Designing a minibinder for a bacterial MmcQ/YjbR protein

The surface covered by this binder belongs to a bacterial DNA-binding protein of the MmcQ/YjbR family. It spans strands, loops and short stretches of helix, and mixes aromatic rings with lysines and arginines.

Target sequence, possibly one domain of the protein: MLPGVEESTSYGTPALKVKGKLFARLKEDGETLVVKVALEARDALVAARPGVFFVTDHYRAYPFMLVRLATVKRAELAQLLEDAWSMTAPSARKRRGGE

Starting binder, a helical design of 94 residues: SEEEEKLEKEIKKGFKEFRKLLIEAEKLLLSEPRDFKKIDELIDKLEEKLVAIQKKMDKFGEKYPKVFKEYYKLDDKEDKLVAKFEKAEEEEKN

Modelled complex:
């Protein structure tokens, strides 16, 4: 488990947050994960593995990608969650004044 | 519903307060000399407000796309402020 991760709910389904900010949540179908992802990287991931990764019109303008849990590899999912956590935990990246 | 309408109004008030703090932090970043301690404190407040707004948004689900869109727009603006702040801190050290 990544540092500071909490299991919660968001939009009525199970979610992962760090310092209260969402970086992943389960869709209502129980089979699709919504995960935070850099928009610059998303198109390449979807192109490389379209049976696993996709985007709907609903999410196109936001830094999120949909992941089919039935087809995602465990190592892929672990890396995606680590990257999403890193994007979302800005105080872990934002060093406070050196004190 | 009536409860959802009230919660949406509270979230929009939170957006207004966030924008006010963001403007203040941006103005201070352009000032001479730059008050890095104060800007850092405002960034902490901005993060706290995003967390509070996210908690309220969790009750809506995805069916209120204007609130969802505004939240991630403001989150993006805060990220850009932080990047500018960090660049300015590094420049001051040189």
């Amino acid at each position: 488990m990544l540092p500071g991760v909490e299991e919660s709910t968001s939009y009525g389904t199970p979610a992962l947050k760090v310092k209260g900010k969402l970086f992943a949540r389960l869709k209502e179908d129980g089979e699709t994960l919504v995960v935070k992802v850099a928009l610059e990287a998303r198109d390449a991931l979807v192109a490389a593995r379209p049976g696993v990764f996709f985007v709907t019109d609903h999410y196109r303008a936001y830094p999120f990608m949909l992941v089919r849990l039935a087809t995602v590899k465990r190592a892929e999912l672990a890396q995606l969650l680590e990257d999403a956590w890193s994007m979302t935990a800005p105080s872990a990246r934002k060093r406070r004044g050196g004190e | 519903s009536e409860e959802e309408e009230k919660l949406e109004k509270e979230i929009k008030k939170g957006f207004k307060e966030f924008r006010k703090l963001l403007i203040e932090a941006e103005k201070l970043l352009l000032s001479e000399p730059r008050d890095f301690k104060k800007i850092d404190e405002l960034i902490d407040k901005l993060e706290e407000k995003l967390v509070a707004i996210q908690k309220k948004m969790d009750k809506f689900g995805e069916k209120y796309p204007k609130v969802f869109k505004e939240y991630y727009k403001l989150d993006d603006k805060e990220d850009k402020l932080v990047a500018k702040f960090e660049k300015a801190e590094e420049e001051e050290k040189n």

All structures and binding effects here come from a computer model, and none is measured. Every mutation is in the binder, and each variant is made from and compared with the baseline, the best design so far. At the start, the model cannot place the binder on the target with confidence.

Problem: What does V82A, a smaller side chain in helix 3, do?

Solution: By the model, the variant is about as likely to bind as before. Neither valine nor alanine gives a reliable placement, so there are no contacts to interpret. The baseline stays.

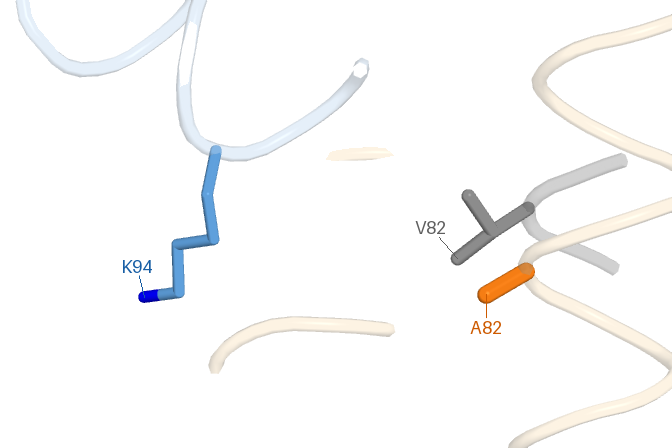
V82A near target K94, with the old side chain in gray, the new one in orange and target residues in blue. Dashes in these pictures mark polar contacts in a single prediction; the description keeps to bonds found in a majority of the models.

Problem: What about E62R+E78M, which replaces glutamates in the loop before helix 3 and in the helix itself?

Solution: The model finds this variant less likely to bind, and it is dropped. Removing acids might be unhelpful near a basic surface, but the placement remains too uncertain to show a cause.

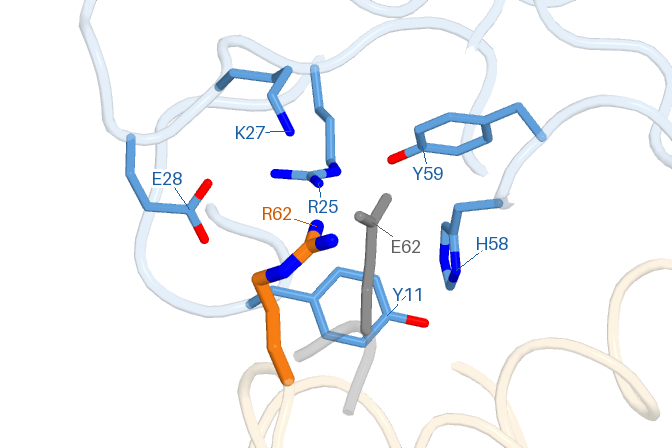
E62R with target Y11, R25, H58 and Y59.

Problem: How does F68M, exchanging a ring for a flexible chain in helix 3, fare?

Solution: Binding becomes more likely in the model, and F68M enters the baseline. The binder now has a credible placement, with M68 lying against target Y11 and Y62. Methionine may adapt to these tyrosines more easily than a rigid phenylalanine can.

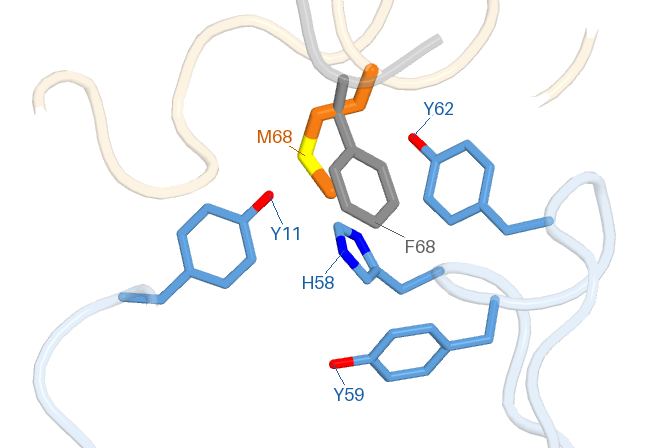
F68M with target Y11 and Y62.

Problem: What follows from K63P+F85Y, in the loop and late in helix 3?

Solution: This variant is far more likely to bind, by the model, and becomes the baseline. Neither old residue had a stable contact. Now binder P63 rests against target Y11, and Y85 grazes target R93. Elsewhere, binder Q54 gains a hydrogen bond to target Y11, P65 meets target H58, and Y72 meets target K36. Proline may steady the loop, though the two mutations cannot be credited separately.

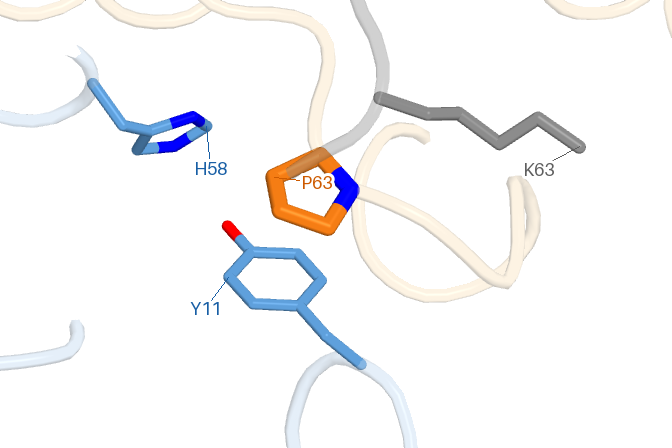
K63P with target Y11 and H58, the old binder laid onto the new pose.

Problem: What happens when K69A+D75E shortens one side chain in helix 3 and lengthens another?

Solution: The model rates the variant more likely to bind, so both are carried forward. A69 touches target A61 as the lysine did, and E75 keeps the aspartate's salt bridges to target K21 and K36. Binder Q54 adds a hydrogen bond to the backbone of target L22 and M57 reaches target Y11, while V51 leaves target K21. The gain may reflect a small shift in fit or the removal of a positive charge.

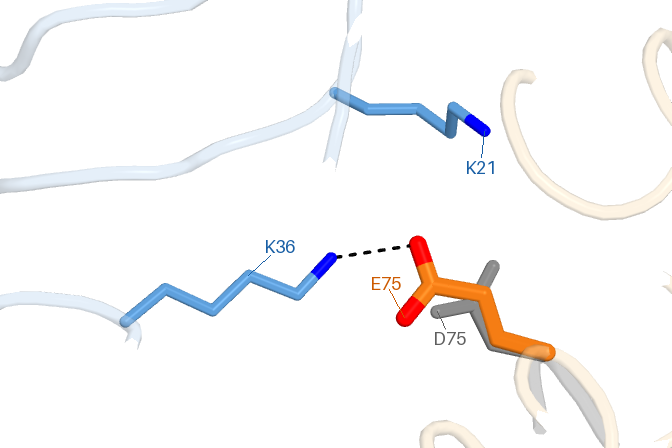
D75E with target K21 and K36.

Problem: What is the effect of D58R+M68Y, in helices 2 and 3?

Solution: Binding is far less likely, by the model, and the variant is discarded. The binder no longer has a dependable placement. D58 had a hydrogen bond to target S10 and a salt bridge to target K17, a lysine that would be expected to repel arginine. Tyrosine may also fit poorly where M68 lay against target Y11 and Y62.

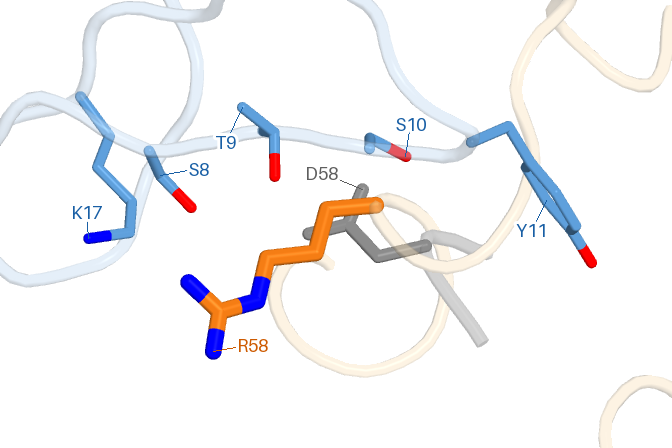
D58R with target S10, Y11 and K17.

Problem: Does D40N+I43L, early in helix 2, change the picture?

Solution: The predicted chance of binding is about the same, so the baseline stands. Binder D40's salt bridges to target R93 and R96 give way to a hydrogen bond from N40 to R93, and leucine lies against that arginine as isoleucine did. Binder V51 regains target K21 while M57 loses target Y11. This end of the interface seems tolerant.

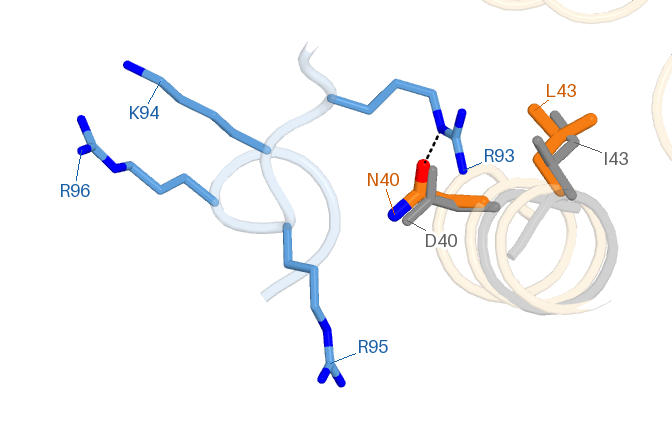
D40N+I43L with target R93, R95 and R96.

Problem: Y72F removes a single hydroxyl from helix 3. What results?

Solution: The model makes this variant far less likely to bind, and tyrosine stays. Phenylalanine touches the same target residues, K36, Y62, P63 and F64. Farther off, binder M57 loses target Y11, and E62 loses its hydrogen bond to target Y62. The hydroxyl appears important, but the local contacts do not explain why.

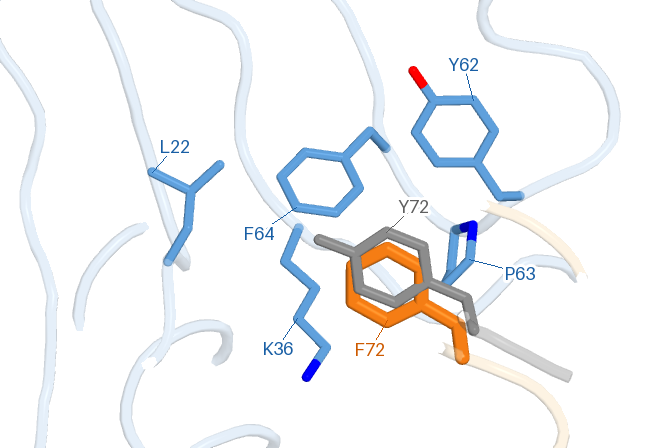
Y72F with target K36, Y62, P63 and F64.

Problem: How does D40N+E75D, which restores the original aspartate in helix 3, compare?

Solution: By the model, binding is roughly as likely as for the baseline, which is retained. N40 again hydrogen-bonds to target R93 in place of the salt bridges. D75 pairs with target K21 and K36 just as E75 does, although binder Q54 loses the backbone of target L22. Either acid seems adequate at position 75.

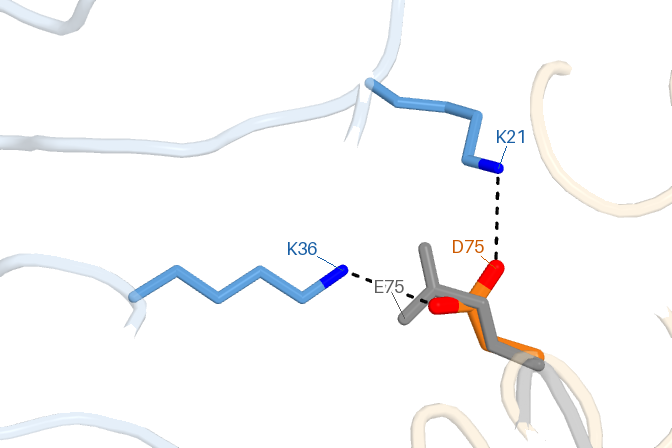
E75D with target K21 and K36.

Problem: What comes of F60K, which puts a charge in place of a ring in the loop?

Solution: The variant is more likely to bind, according to the model, and is the new baseline. F60 had no lasting contact, and K60 only brushes target Y11. The binder even loses the hydrogen bonds from Q54 to target L22 and from E62 to target Y62, along with M57's contact with target Y11. The contacts do not account for the gain; lysine may simply suit the loop better.

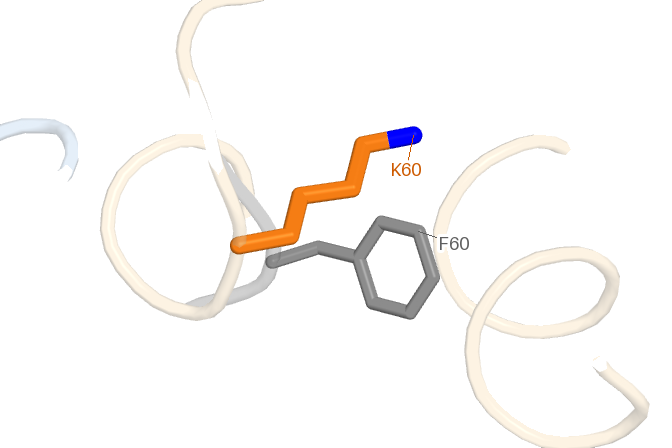
F60K, with no target residue close enough to be drawn.

Problem: Where does D58Q+P63E, moving an acid from helix 2 to the loop, lead?

Solution: Predicted binding becomes less likely, and the pair is set aside. Q58 touches target Y11 and hydrogen-bonds to target K17 and the G20 backbone, but gives up S10 and the salt bridge. E63 stays against target Y11, pairs with R25 and hydrogen-bonds to H58 and Y59. Binder Q54 shifts from target Y11 to K21 and L22. The new contacts apparently do not make up for what is lost, perhaps including proline's rigidity.

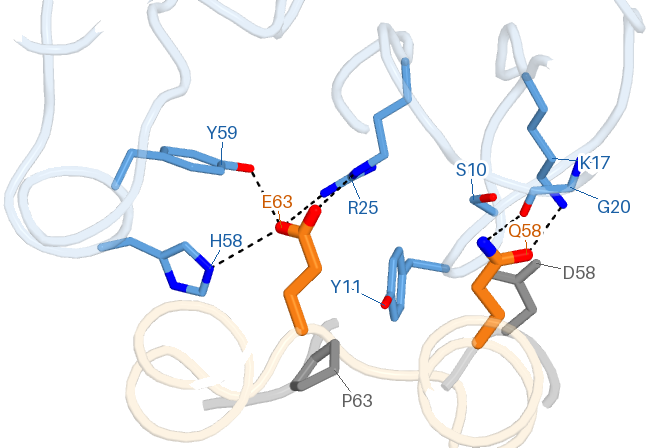
D58Q+P63E with target S10, Y11, K17, R25, H58 and Y59.

Problem: What does Q54F, an aromatic ring in helix 2, bring?

Solution: The variant is far less likely to bind in the model, so glutamine remains. Q54 hydrogen-bonded to target Y11, which phenylalanine cannot do. The ring lies against target K21 and L22 instead, and binder M68 also loses Y11. This suggests that a polar partner for that tyrosine matters more than added nonpolar surface.

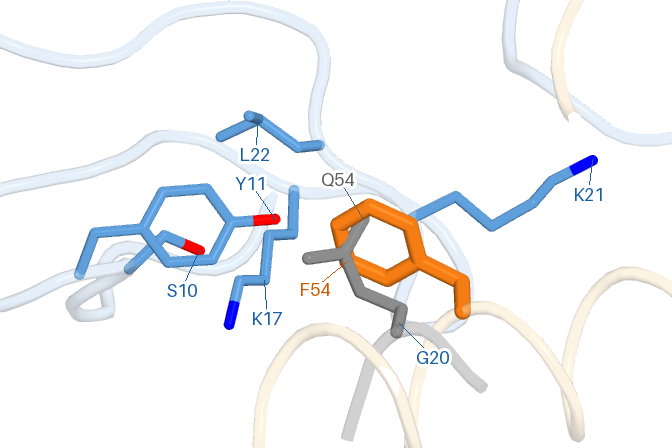
Q54F with target Y11, K21 and L22.

Problem: How does the model respond to I43D+E89W, in helix 2 and near the end of helix 3?

Solution: It finds binding about equally likely, and neither mutation is kept. D43 preserves isoleucine's contact with target R93 and adds a salt bridge. W89 lies against target R96, where glutamate had no regular partner. Binder K37 and D40 also gain contacts along target R95 to G97. These residues are near the end of the target sequence and may be too mobile to offer much grip.

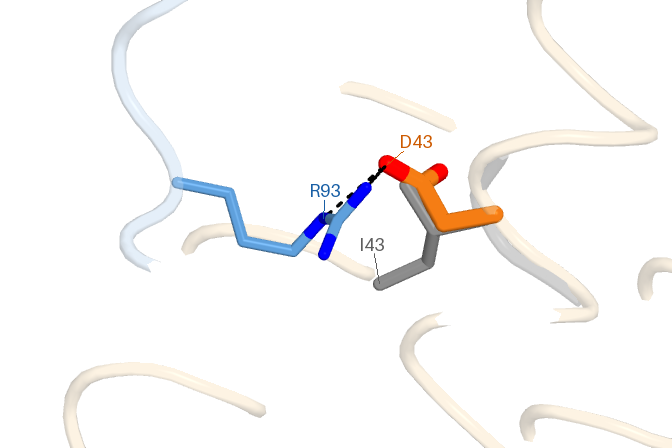
I43D with target R93.

Problem: What about L50D+V51Y, at neighboring positions in helix 2?

Solution: By the model, this variant is far less likely to bind, and the baseline holds. L50 and V51 both lay against target K21. D50 now forms a salt bridge with it and Y51 still touches it, but binder D40, I43 and D44 all lose target R93, with D40 and I43 moving to R95. The new charge or the added bulk may displace the helix.

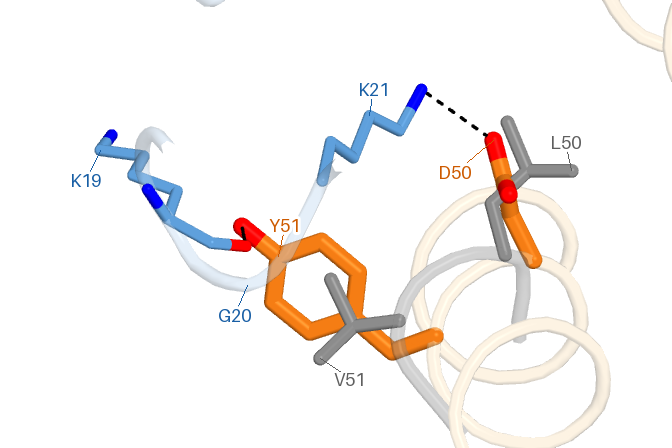
L50D+V51Y with target K19, G20 and K21.

Problem: What is the outcome of V51I+M68Y, which enlarges a side chain in each of helices 2 and 3?

Solution: The modelled chance of binding falls steeply, and the variant is rejected. I51 keeps target K21, while Y68 keeps target Y11 and Y62 and adds a hydrogen bond to Y11. However, binder Q54 leaves target Y11 for K21 and L22, D58 loses its hydrogen bond to target S10, and E47 loses its salt bridge to target K21. Y68 may compete with Q54, but its effect is not isolated from that of I51.

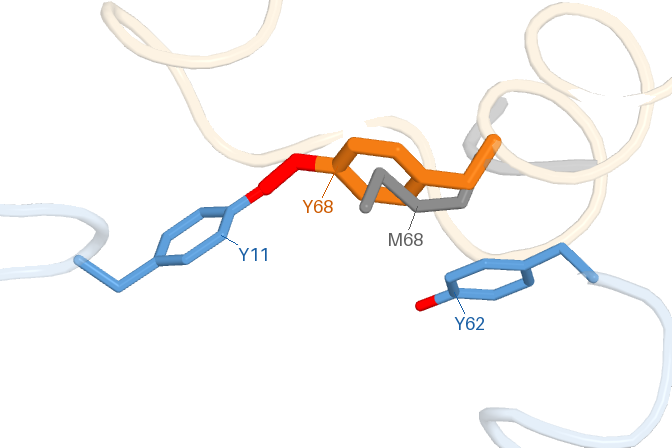
M68Y with target Y11 and Y62.

Problem: How does V51K+Q54L, on successive turns of helix 2, turn out?

Solution: This variant is much less likely to bind, by the model, and is not kept. K51 leaves target K21 and only skims K19. L54 touches target K21 but cannot hydrogen-bond to Y11. Binder E62 regains its bond to target Y62, while D58 loses its bond to target S10 and E75 its bridge to target K21. Losing glutamine's polar group and adding a lysine among lysines could both contribute.

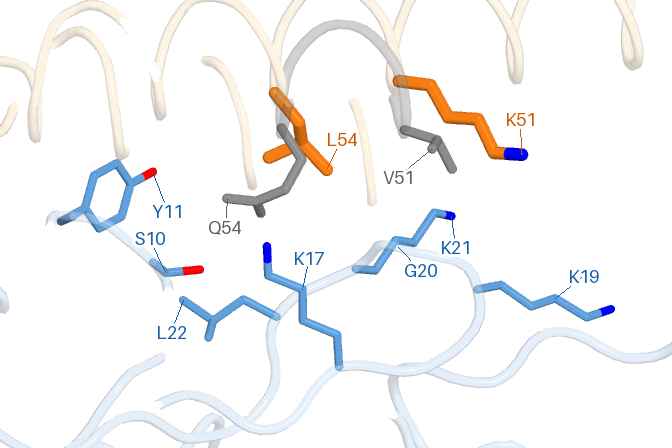
V51K+Q54L with target Y11, K19 and K21.

Problem: What does D44P+Y72K, in helices 2 and 3, do?

Solution: The model judges binding far less likely, and the baseline is unchanged. No trustworthy placement remains. D44 had salt bridges to target R93 and R95, and Y72 lay against target K36, Y62, P63 and F64. Proline tends to break helices, and lysine replaces a ring with a positive charge beside K36, so either could be responsible.

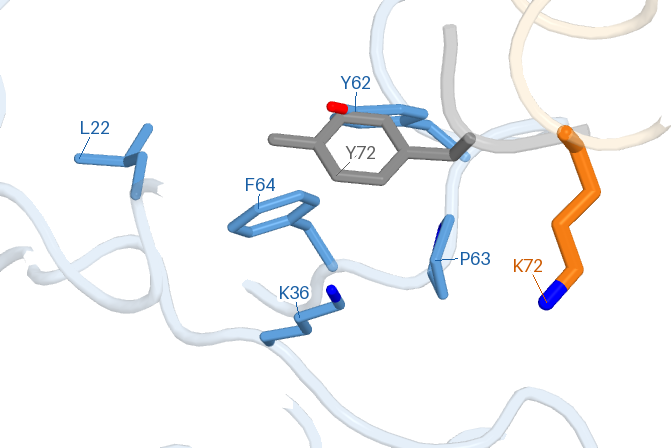
Y72K with target K36, Y62, P63 and F64.

The best design carries F60K+K63P+F68M+K69A+D75E+F85Y. By the model, it is far more likely to bind than the starting design, and its interface is predicted with confidence.

Final sequence: SEEEEKLEKEIKKGFKEFRKLLIEAEKLLLSEPRDFKKIDELIDKLEEKLVAIQKKMDKKGEPYPKVMAEYYKLEDKEDKLVAKYEKAEEEEKN

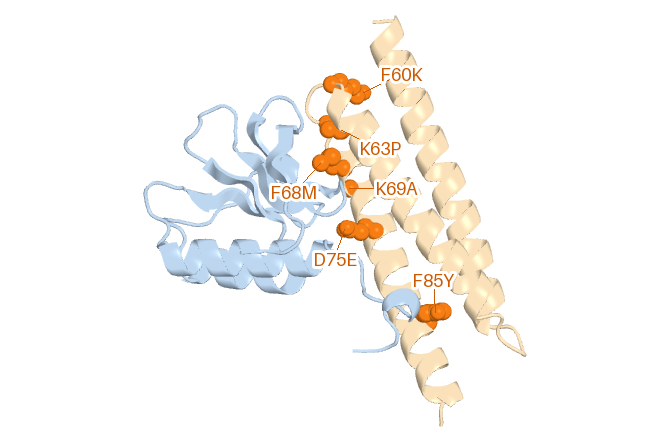
The whole final complex, with the target in pale blue, the binder in pale orange and side chains that differ from the start as orange spheres.

The predictions favor a binder that surrounds target Y11, with glutamine at 54 for a hydrogen bond, flexible methionine at 68 and, less certainly, proline at 63. They favor tyrosine at 72, hydroxyl included, against target K36, Y62, P63 and F64. Lysine is preferred to phenylalanine at 60, and alanine fits at 69.

Acids in the binder answer the target's positive charges: D58 meets K17, E47 meets K21, E62 meets R25, and either acid at 75 meets K21 and K36. Modest nonpolar side chains at 50 and 51 lie along target K21. Binder positions 40, 43, 44 and 85 gather around target R93, where 40 and 43 tolerate change and extra contacts bring no predicted gain.

The predictions argue most directly against phenylalanine at 54 or 72. On evidence from paired mutations only, they also discourage removing the acid at 58, putting tyrosine at 68, adding charge or bulk at 50 and 51, and placing proline within helix 2.